Nanobody design against a DEAD/DEAH box helicase

The target is a DEAD/DEAH box helicase from Actinomycetes, possibly just one domain of it. Its site comprises loop residues (R90, G93 to S95, L97 to S99 and P114), helix residues (G102, R103 and E106) and a strand (N111 to T113).

Target sequence: MVLAAADPANAYGAALPWPEPPEGAGHKPGRKAGSLVVLVDGDLTLYMERGGKTLLAWPTDPEDPSLRAAAEALANAARAGALGTVTVERTNGVSALTSPLGRALESAGFNATPRGLRLRA

The binder is a 121-residue nanobody, numbered sequentially along its chain.

Starting sequence: EVQLVESGGGLVQPGGSLRLSCAASGSISRFLFIAWYRQAPGKGRELVAGISFYGGTYYADSVKGRFTISRDNAKNTLYLQMNSLRPEDTAVYYCAFQDLLPGGSESITYWGQGTLVTVSS

Predicted starting complex, target first:
């Protein structure tokens, strides 16, 4: 489920505290305009900064099925035109091209480019 | 640091085939993105095909179904099989390997010298 970070249906940063950011991420989640969250079974899985270039991903195991589910939800939202053209450049402070989320994004239909992982509507 | 040497270019008739090779001076499996670019006379350099860190392939729309990128990690070589060649495929073809700089936050691209492909009757 992809929601605006400030959406009332998102409890994180309101009724629930934000989980600690993954180590090395260099930014924190917040209920900011233009930011998104991806919830899998109610659990915060991804946080996307405005512009779609920089993400936080709490699952770190490349085999975690929640990464696949979150990546597919994000791809579906992008294809539906909800996000425009998305290029994911960084995940948890490192290049998306080598990240566990990056692998899941490629499987969900994002194309690898030298800048990052891109999906066009 | 890696050194890249392209080979396999030449003159071919429309509808013909060529196989380009890019020999690397070291291991190719660690790179974020390894790719073929081309530059036609008077035009900018464009991405033709690439392989991501996780092995996903990318193709420009203009070459889909005709070109196949592949690699041989044991031989440190990147290949481009070009079938059904057209006059508009005429260009200098470059291999390019994208690596992370120390610290993991920025990247650098290593380029080969290029190999000329001419498609003409």
């Amino acid at each position: 489920m992809v929601l605006a970070a400030a959406d009332p249906a998102n409890a994180y940063g309101a009724a629930l505290p934000w989980p600690e950011p993954p180590e090395g991420a260099g930014h924190k989640p917040g209920r900011k305009a233009g930011s998104l969250v991806v919830l899998v079974d109610g659990d915060l899985t991804l946080y996307m900064e405005r512009g779609g270039k920089t993400l936080l991903a709490w699952p770190t195991d490349p085999e975690d099925p929640s990464l696949r589910a979150a990546a597919e939800a994000l791809a579906n939202a992008a294809r539906a035109g909800a996000l425009g053209t998305v290029t994911v450049e960084r995940t948890n402070g490192v290049s998306a091209l080598t990240s566990p989320l990056g692998r899941a994004l490629e499987s969900a239909g994002f194309n690898a480019t030298p800048r990052g992982l891109r999906l066009r509507a | 640091e890696v050194q890249l040497v392209e080979s396999g270019g030449g003159l071919v008739q429309p509808g013909g085939s060529l196989r380009l090779s890019c020999a690397a001076s070291g291991s190719i499996s660690r790179f974020l993105f390894i790719a073929w670019y081309r530059q036609a006379p008077g035009k900018g350099r464009e991405l033709v095909a690439g392989i991501s860190f996780y092995g996903g392939t990318y193709y420009a729309d203009s070459v889909k179904g005709r070109f196949t990128i592949s690699r041989d990690n044991a031989k440190n070589t990147l290949y481009l099989q070009m079938n059904s060649l057209r006059p508009e495929d005429t260009a200098v073809y470059y291999c390019a390997f994208q690596d992370l700089l120390p610290g993991g936050s920025e990247s650098i691209t290593y380029w080969g010298q290029g190999t000329l492909v001419t498609v003409s009757s």

All structures and binding effects here are computed, not measured. Each mutant is compared with the template, meaning the best design so far, and every change is in the binder.

The change Y54F, in CDR2, is predicted to stabilize binding. Tyrosine rests against target T98, S99 and R103 and hydrogen-bonds to the backbone of the first two. Phenylalanine gives up those bonds and lies against T98, G102, R103 and E106, suggesting that fitting a ring against the helix matters more than the hydroxyl. This mutant becomes the template.

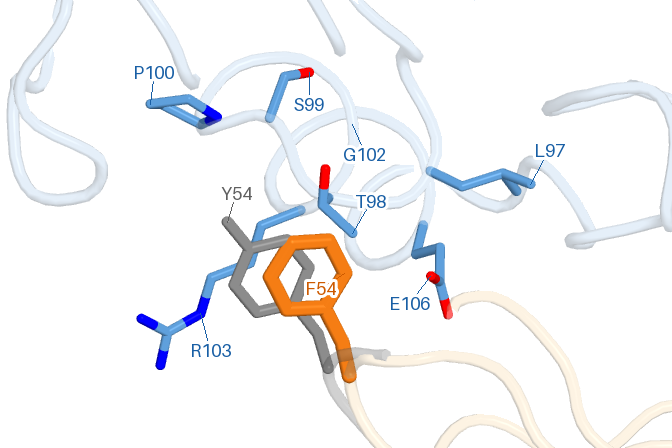
Y54F beside target T98, S99, G102, R103 and E106, with the old side chain gray, the new one orange and target residues blue. Throughout, dashed lines are the polar contacts of just the one model drawn; the discussion ignores those that don't recur across predictions.

With F54L, predicted binding deteriorates sharply against the template. The mutant cannot be placed reliably on the target, so its contacts are unknown. Leucine is hydrophobic too, but probably cannot cover the helix as a flat ring does.

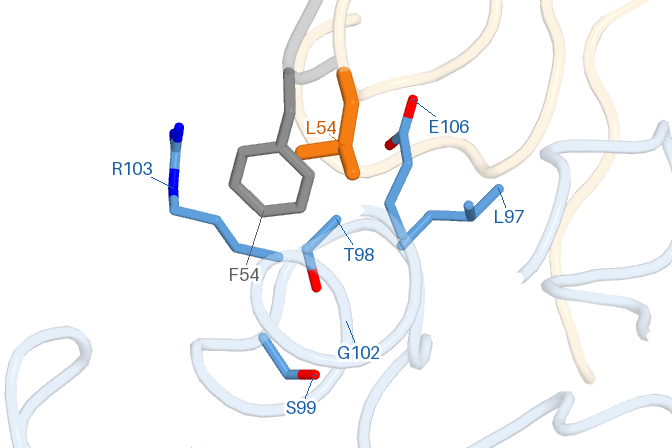
F54L with target T98, G102, R103 and E106.

If Y58K is introduced in CDR2, the prediction is a large impairment. In the template, Y58 only grazes target A112, and the lysine mutant has no dependable binding geometry. So light a contact does not explain the loss.

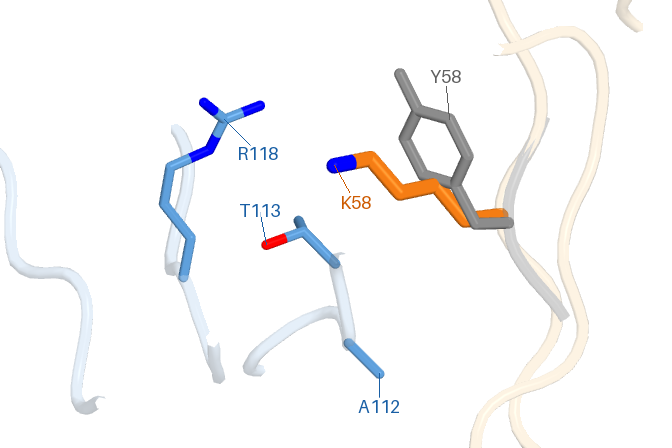
Y58K, laid onto the template's pose, near target A112, T113 and R118.

The binder bearing S52M, also in CDR2, is expected to engage the target far less tightly. Serine hydrogen-bonds to target E106, whereas the mutant finds no convincing placement. Methionine cannot supply that bond and may be too long for the space.

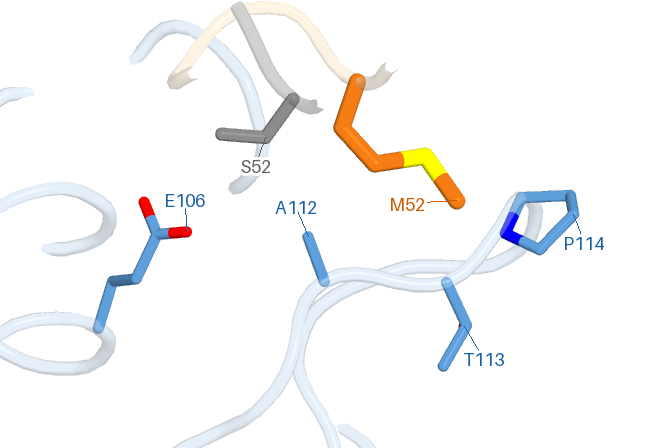
S52M with target E106, A112, T113 and P114.

Here F54E lowers predicted binding greatly, leaving the complex uncertain. The ring that touches target T98 and the helix is gone. Glutamate might in principle pair with R103, but it would also bring negative charge close to E106.

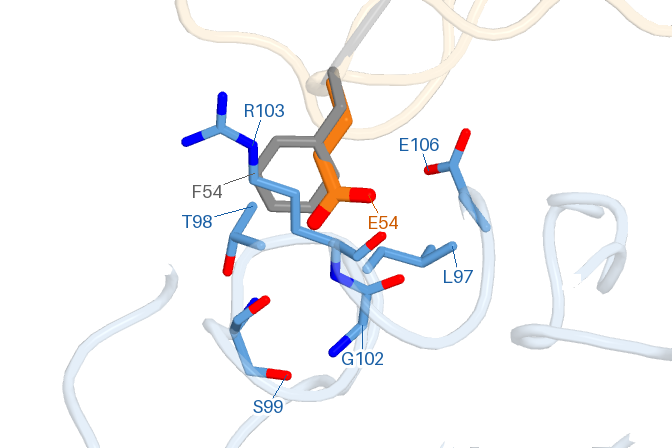
F54E, laid onto the template's pose, beside target T98, R103 and E106.

The computed effect of Y58F is about neutral. Tyrosine brushes target A112, and phenylalanine brushes N111 and A112. Taken with the lysine result, this suggests that the ring is useful and the hydroxyl dispensable. The template keeps Y58.

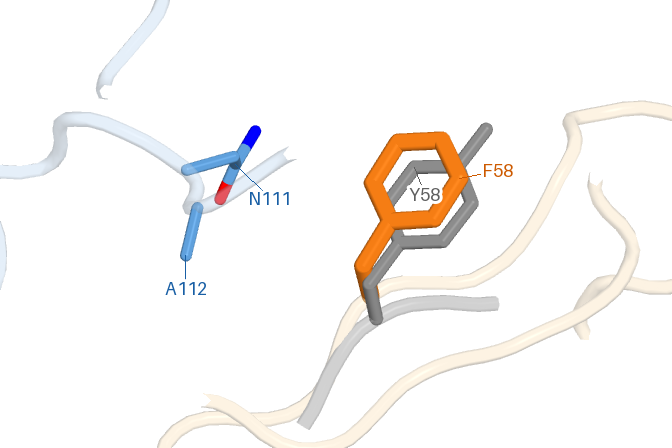
Y58F near target N111 and A112.

The change Q98N, in CDR3, is predicted to be strongly destabilizing. Glutamine touches target P114 and hydrogen-bonds to its backbone, while the mutant has no trustworthy pose. Asparagine offers the same amide one carbon shorter, so it probably lacks the reach.

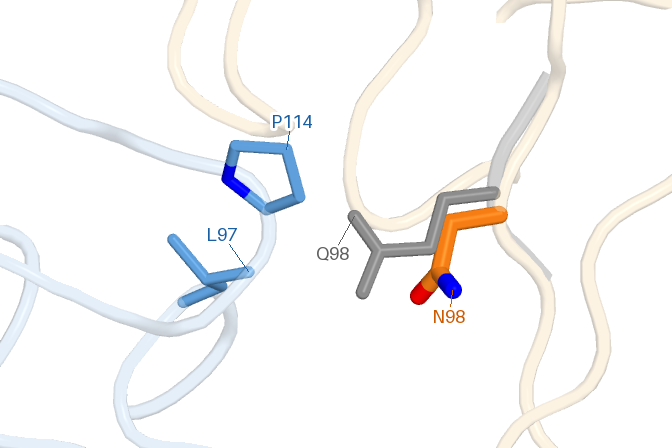
Q98N with target L97 and P114.

With F54S, modelled binding falls far below the template's, and no clear arrangement emerges. Serine is too small to span target T98, G102, R103 and E106. Leucine, glutamate and serine differ widely in chemistry, so the missing aromatic ring is the likely common cause.

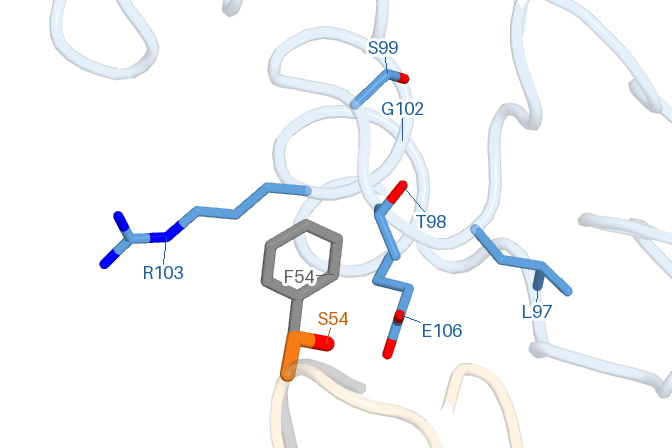
F54S, laid onto the template's pose, beside target T98, G102, R103 and E106.

If G56Y is introduced in CDR2, a severe impairment is expected. Glycine sits at the edge of contact with target E106, and the mutant's position is unresolved. Tyrosine may crowd the helix, or the binder's loop may need backbone angles that favor glycine.

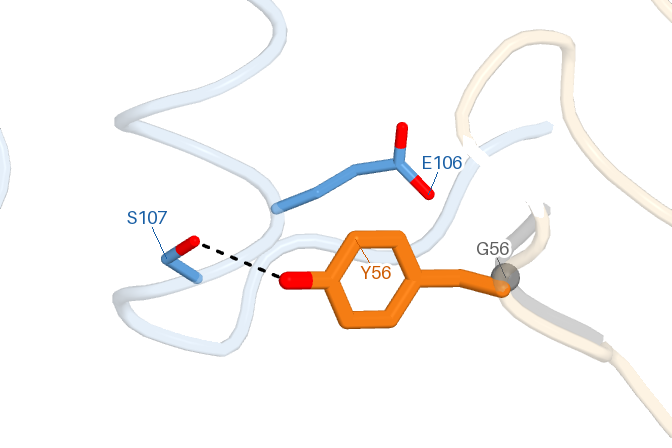
G56Y near target E106 and S107.

The binder bearing G104Y, in CDR3, is predicted to hold the target less tightly. Glycine makes a backbone-to-backbone hydrogen bond with target S95, but the mutant cannot be positioned with confidence. A bulky side chain plausibly hinders that close approach of the two chains.

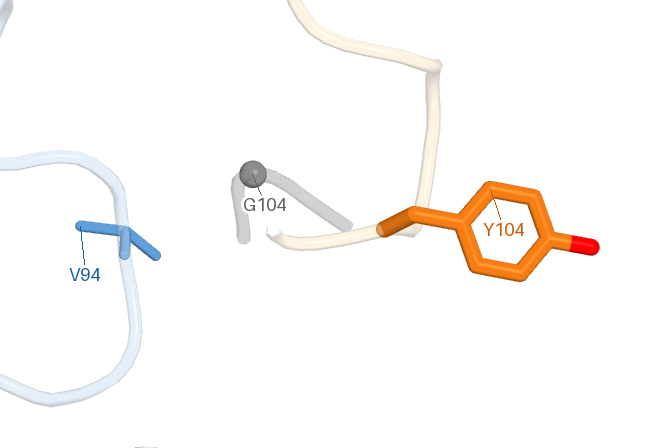
G104Y, laid onto the template's pose, near target V94.

Here L32D, in CDR1, lowers predicted binding. Leucine contacts target L97 and T98, and aspartate keeps only L97. Elsewhere, binder F54 trades target E106 for S99, binder L100 meets target S95, and the backbone of binder G104 hydrogen-bonds to target R90. These gains may not repay the cost of placing a charge against hydrophobic L97.

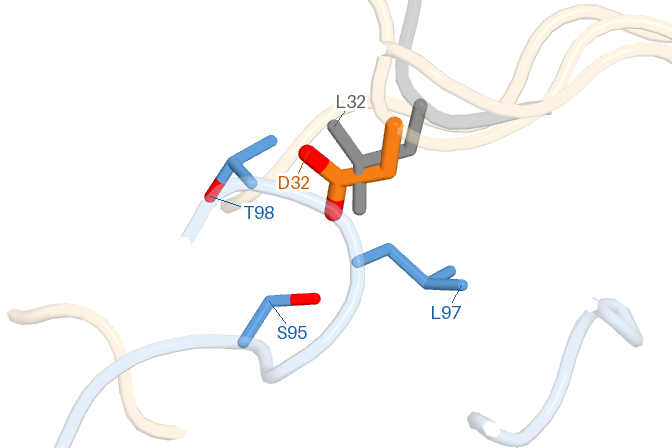
L32D with target S95, L97 and T98.

The computed effect of Q98T is highly unfavorable, with no reliable model of the complex. Short, branched threonine probably cannot reach the backbone of target P114 as glutamine does. As with asparagine, being polar appears not to be enough.

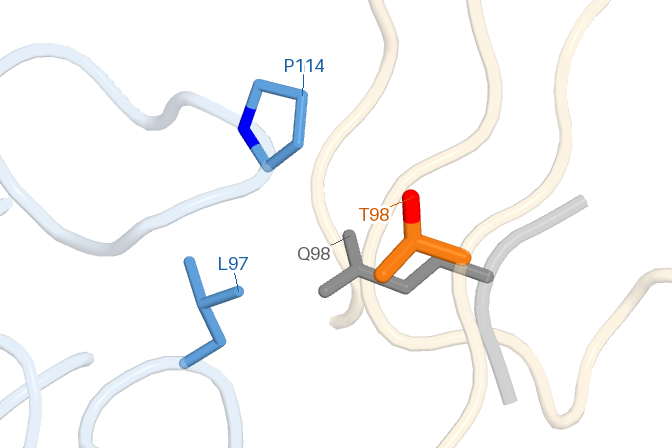
Q98T with target L97 and P114.

The change F33R, in CDR1, is predicted to destabilize binding heavily. Phenylalanine lies along target A112, T113 and P114, while the arginine mutant has no well-defined placement. A flexible, charged side chain is presumably a poor match for alanine and proline, which offer nonpolar surface.

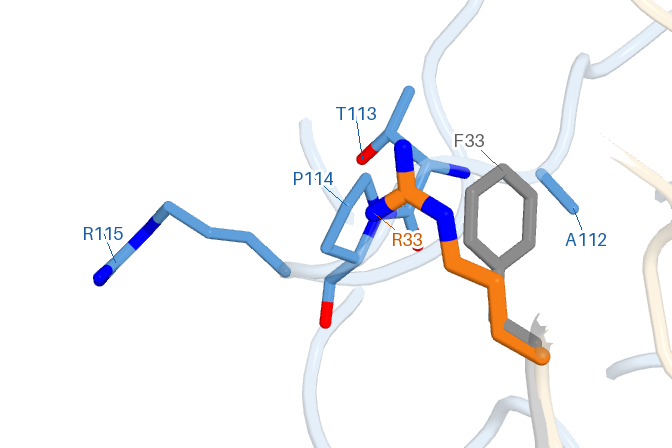
F33R, laid onto the template's pose, beside target A112, T113, P114 and R115.

With F33Y, predicted binding improves over the template. The ring keeps its contacts with target A112, T113 and P114, and the residue adds a hydrogen bond to the A112 backbone, the likely source of the gain. A hydroxyl thus helps here although its removal helps at binder position 54. The template now carries Y54F+F33Y.

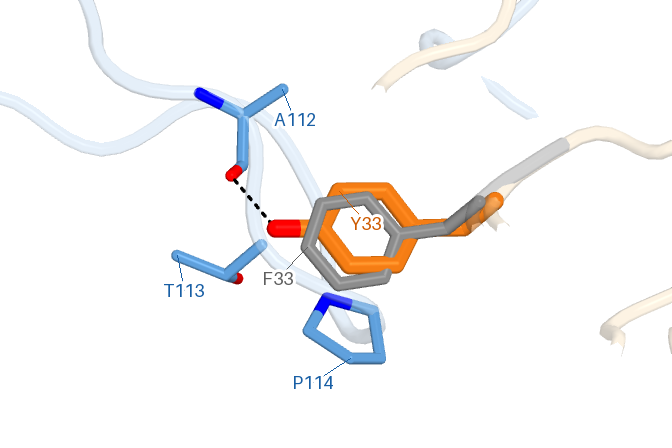
F33Y with target A112, T113 and P114.

If L32S is introduced, the prediction is a large improvement. Serine keeps leucine's contact with target L97 and loses the one with T98. Binder L100 gains contacts with target S95 and T98, while binder Q98 loses its close packing against target P114 but retains the hydrogen bond. A smaller residue may let CDR3 settle closer. Aspartate, tested before F33Y, also brings L100 to S95, so serine's advantage may lie in having no charge. This change is kept.

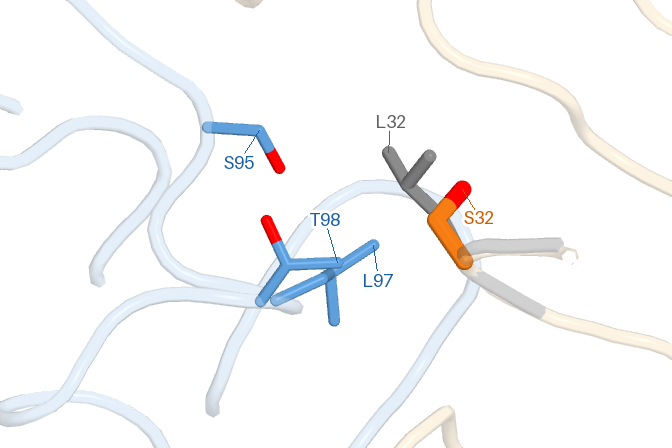
L32S with target S95, L97 and T98.

The best design overall is L32S+F33Y+Y54F. It is predicted to bind far better than the starting nanobody, and its interface is modelled with confidence.

Final sequence: EVQLVESGGGLVQPGGSLRLSCAASGSISRFSYIAWYRQAPGKGRELVAGISFFGGTYYADSVKGRFTISRDNAKNTLYLQMNSLRPEDTAVYYCAFQDLLPGGSESITYWGQGTLVTVSS

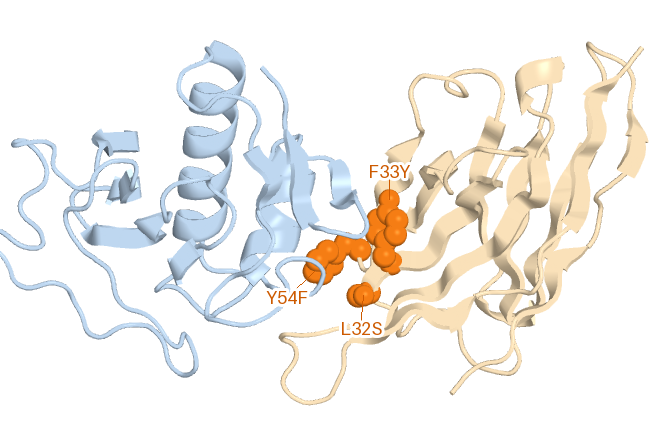
The final complex, with the target pale blue, the binder pale orange and the side chains changed by L32S, F33Y and Y54F as orange spheres.

For this target, the predictions favor two aromatic anchors on the binder: phenylalanine at 54 against target T98 and the helix, and tyrosine at 33 along target A112 to P114. They favor small, neutral serine at binder position 32, and either tyrosine or phenylalanine at 58. The polar links worth preserving run from binder S52 to target E106, from binder Q98 to the target P114 backbone, and from the backbone of binder G104 to that of target S95. Binder L47, F53, L100 and S105 also contact the target but are untested.

The predictions argue against nonaromatic residues at binder positions 33, 54 and 58, negative charge at 32, shorter side chains at 98, and bulk at 52, 56 and 104.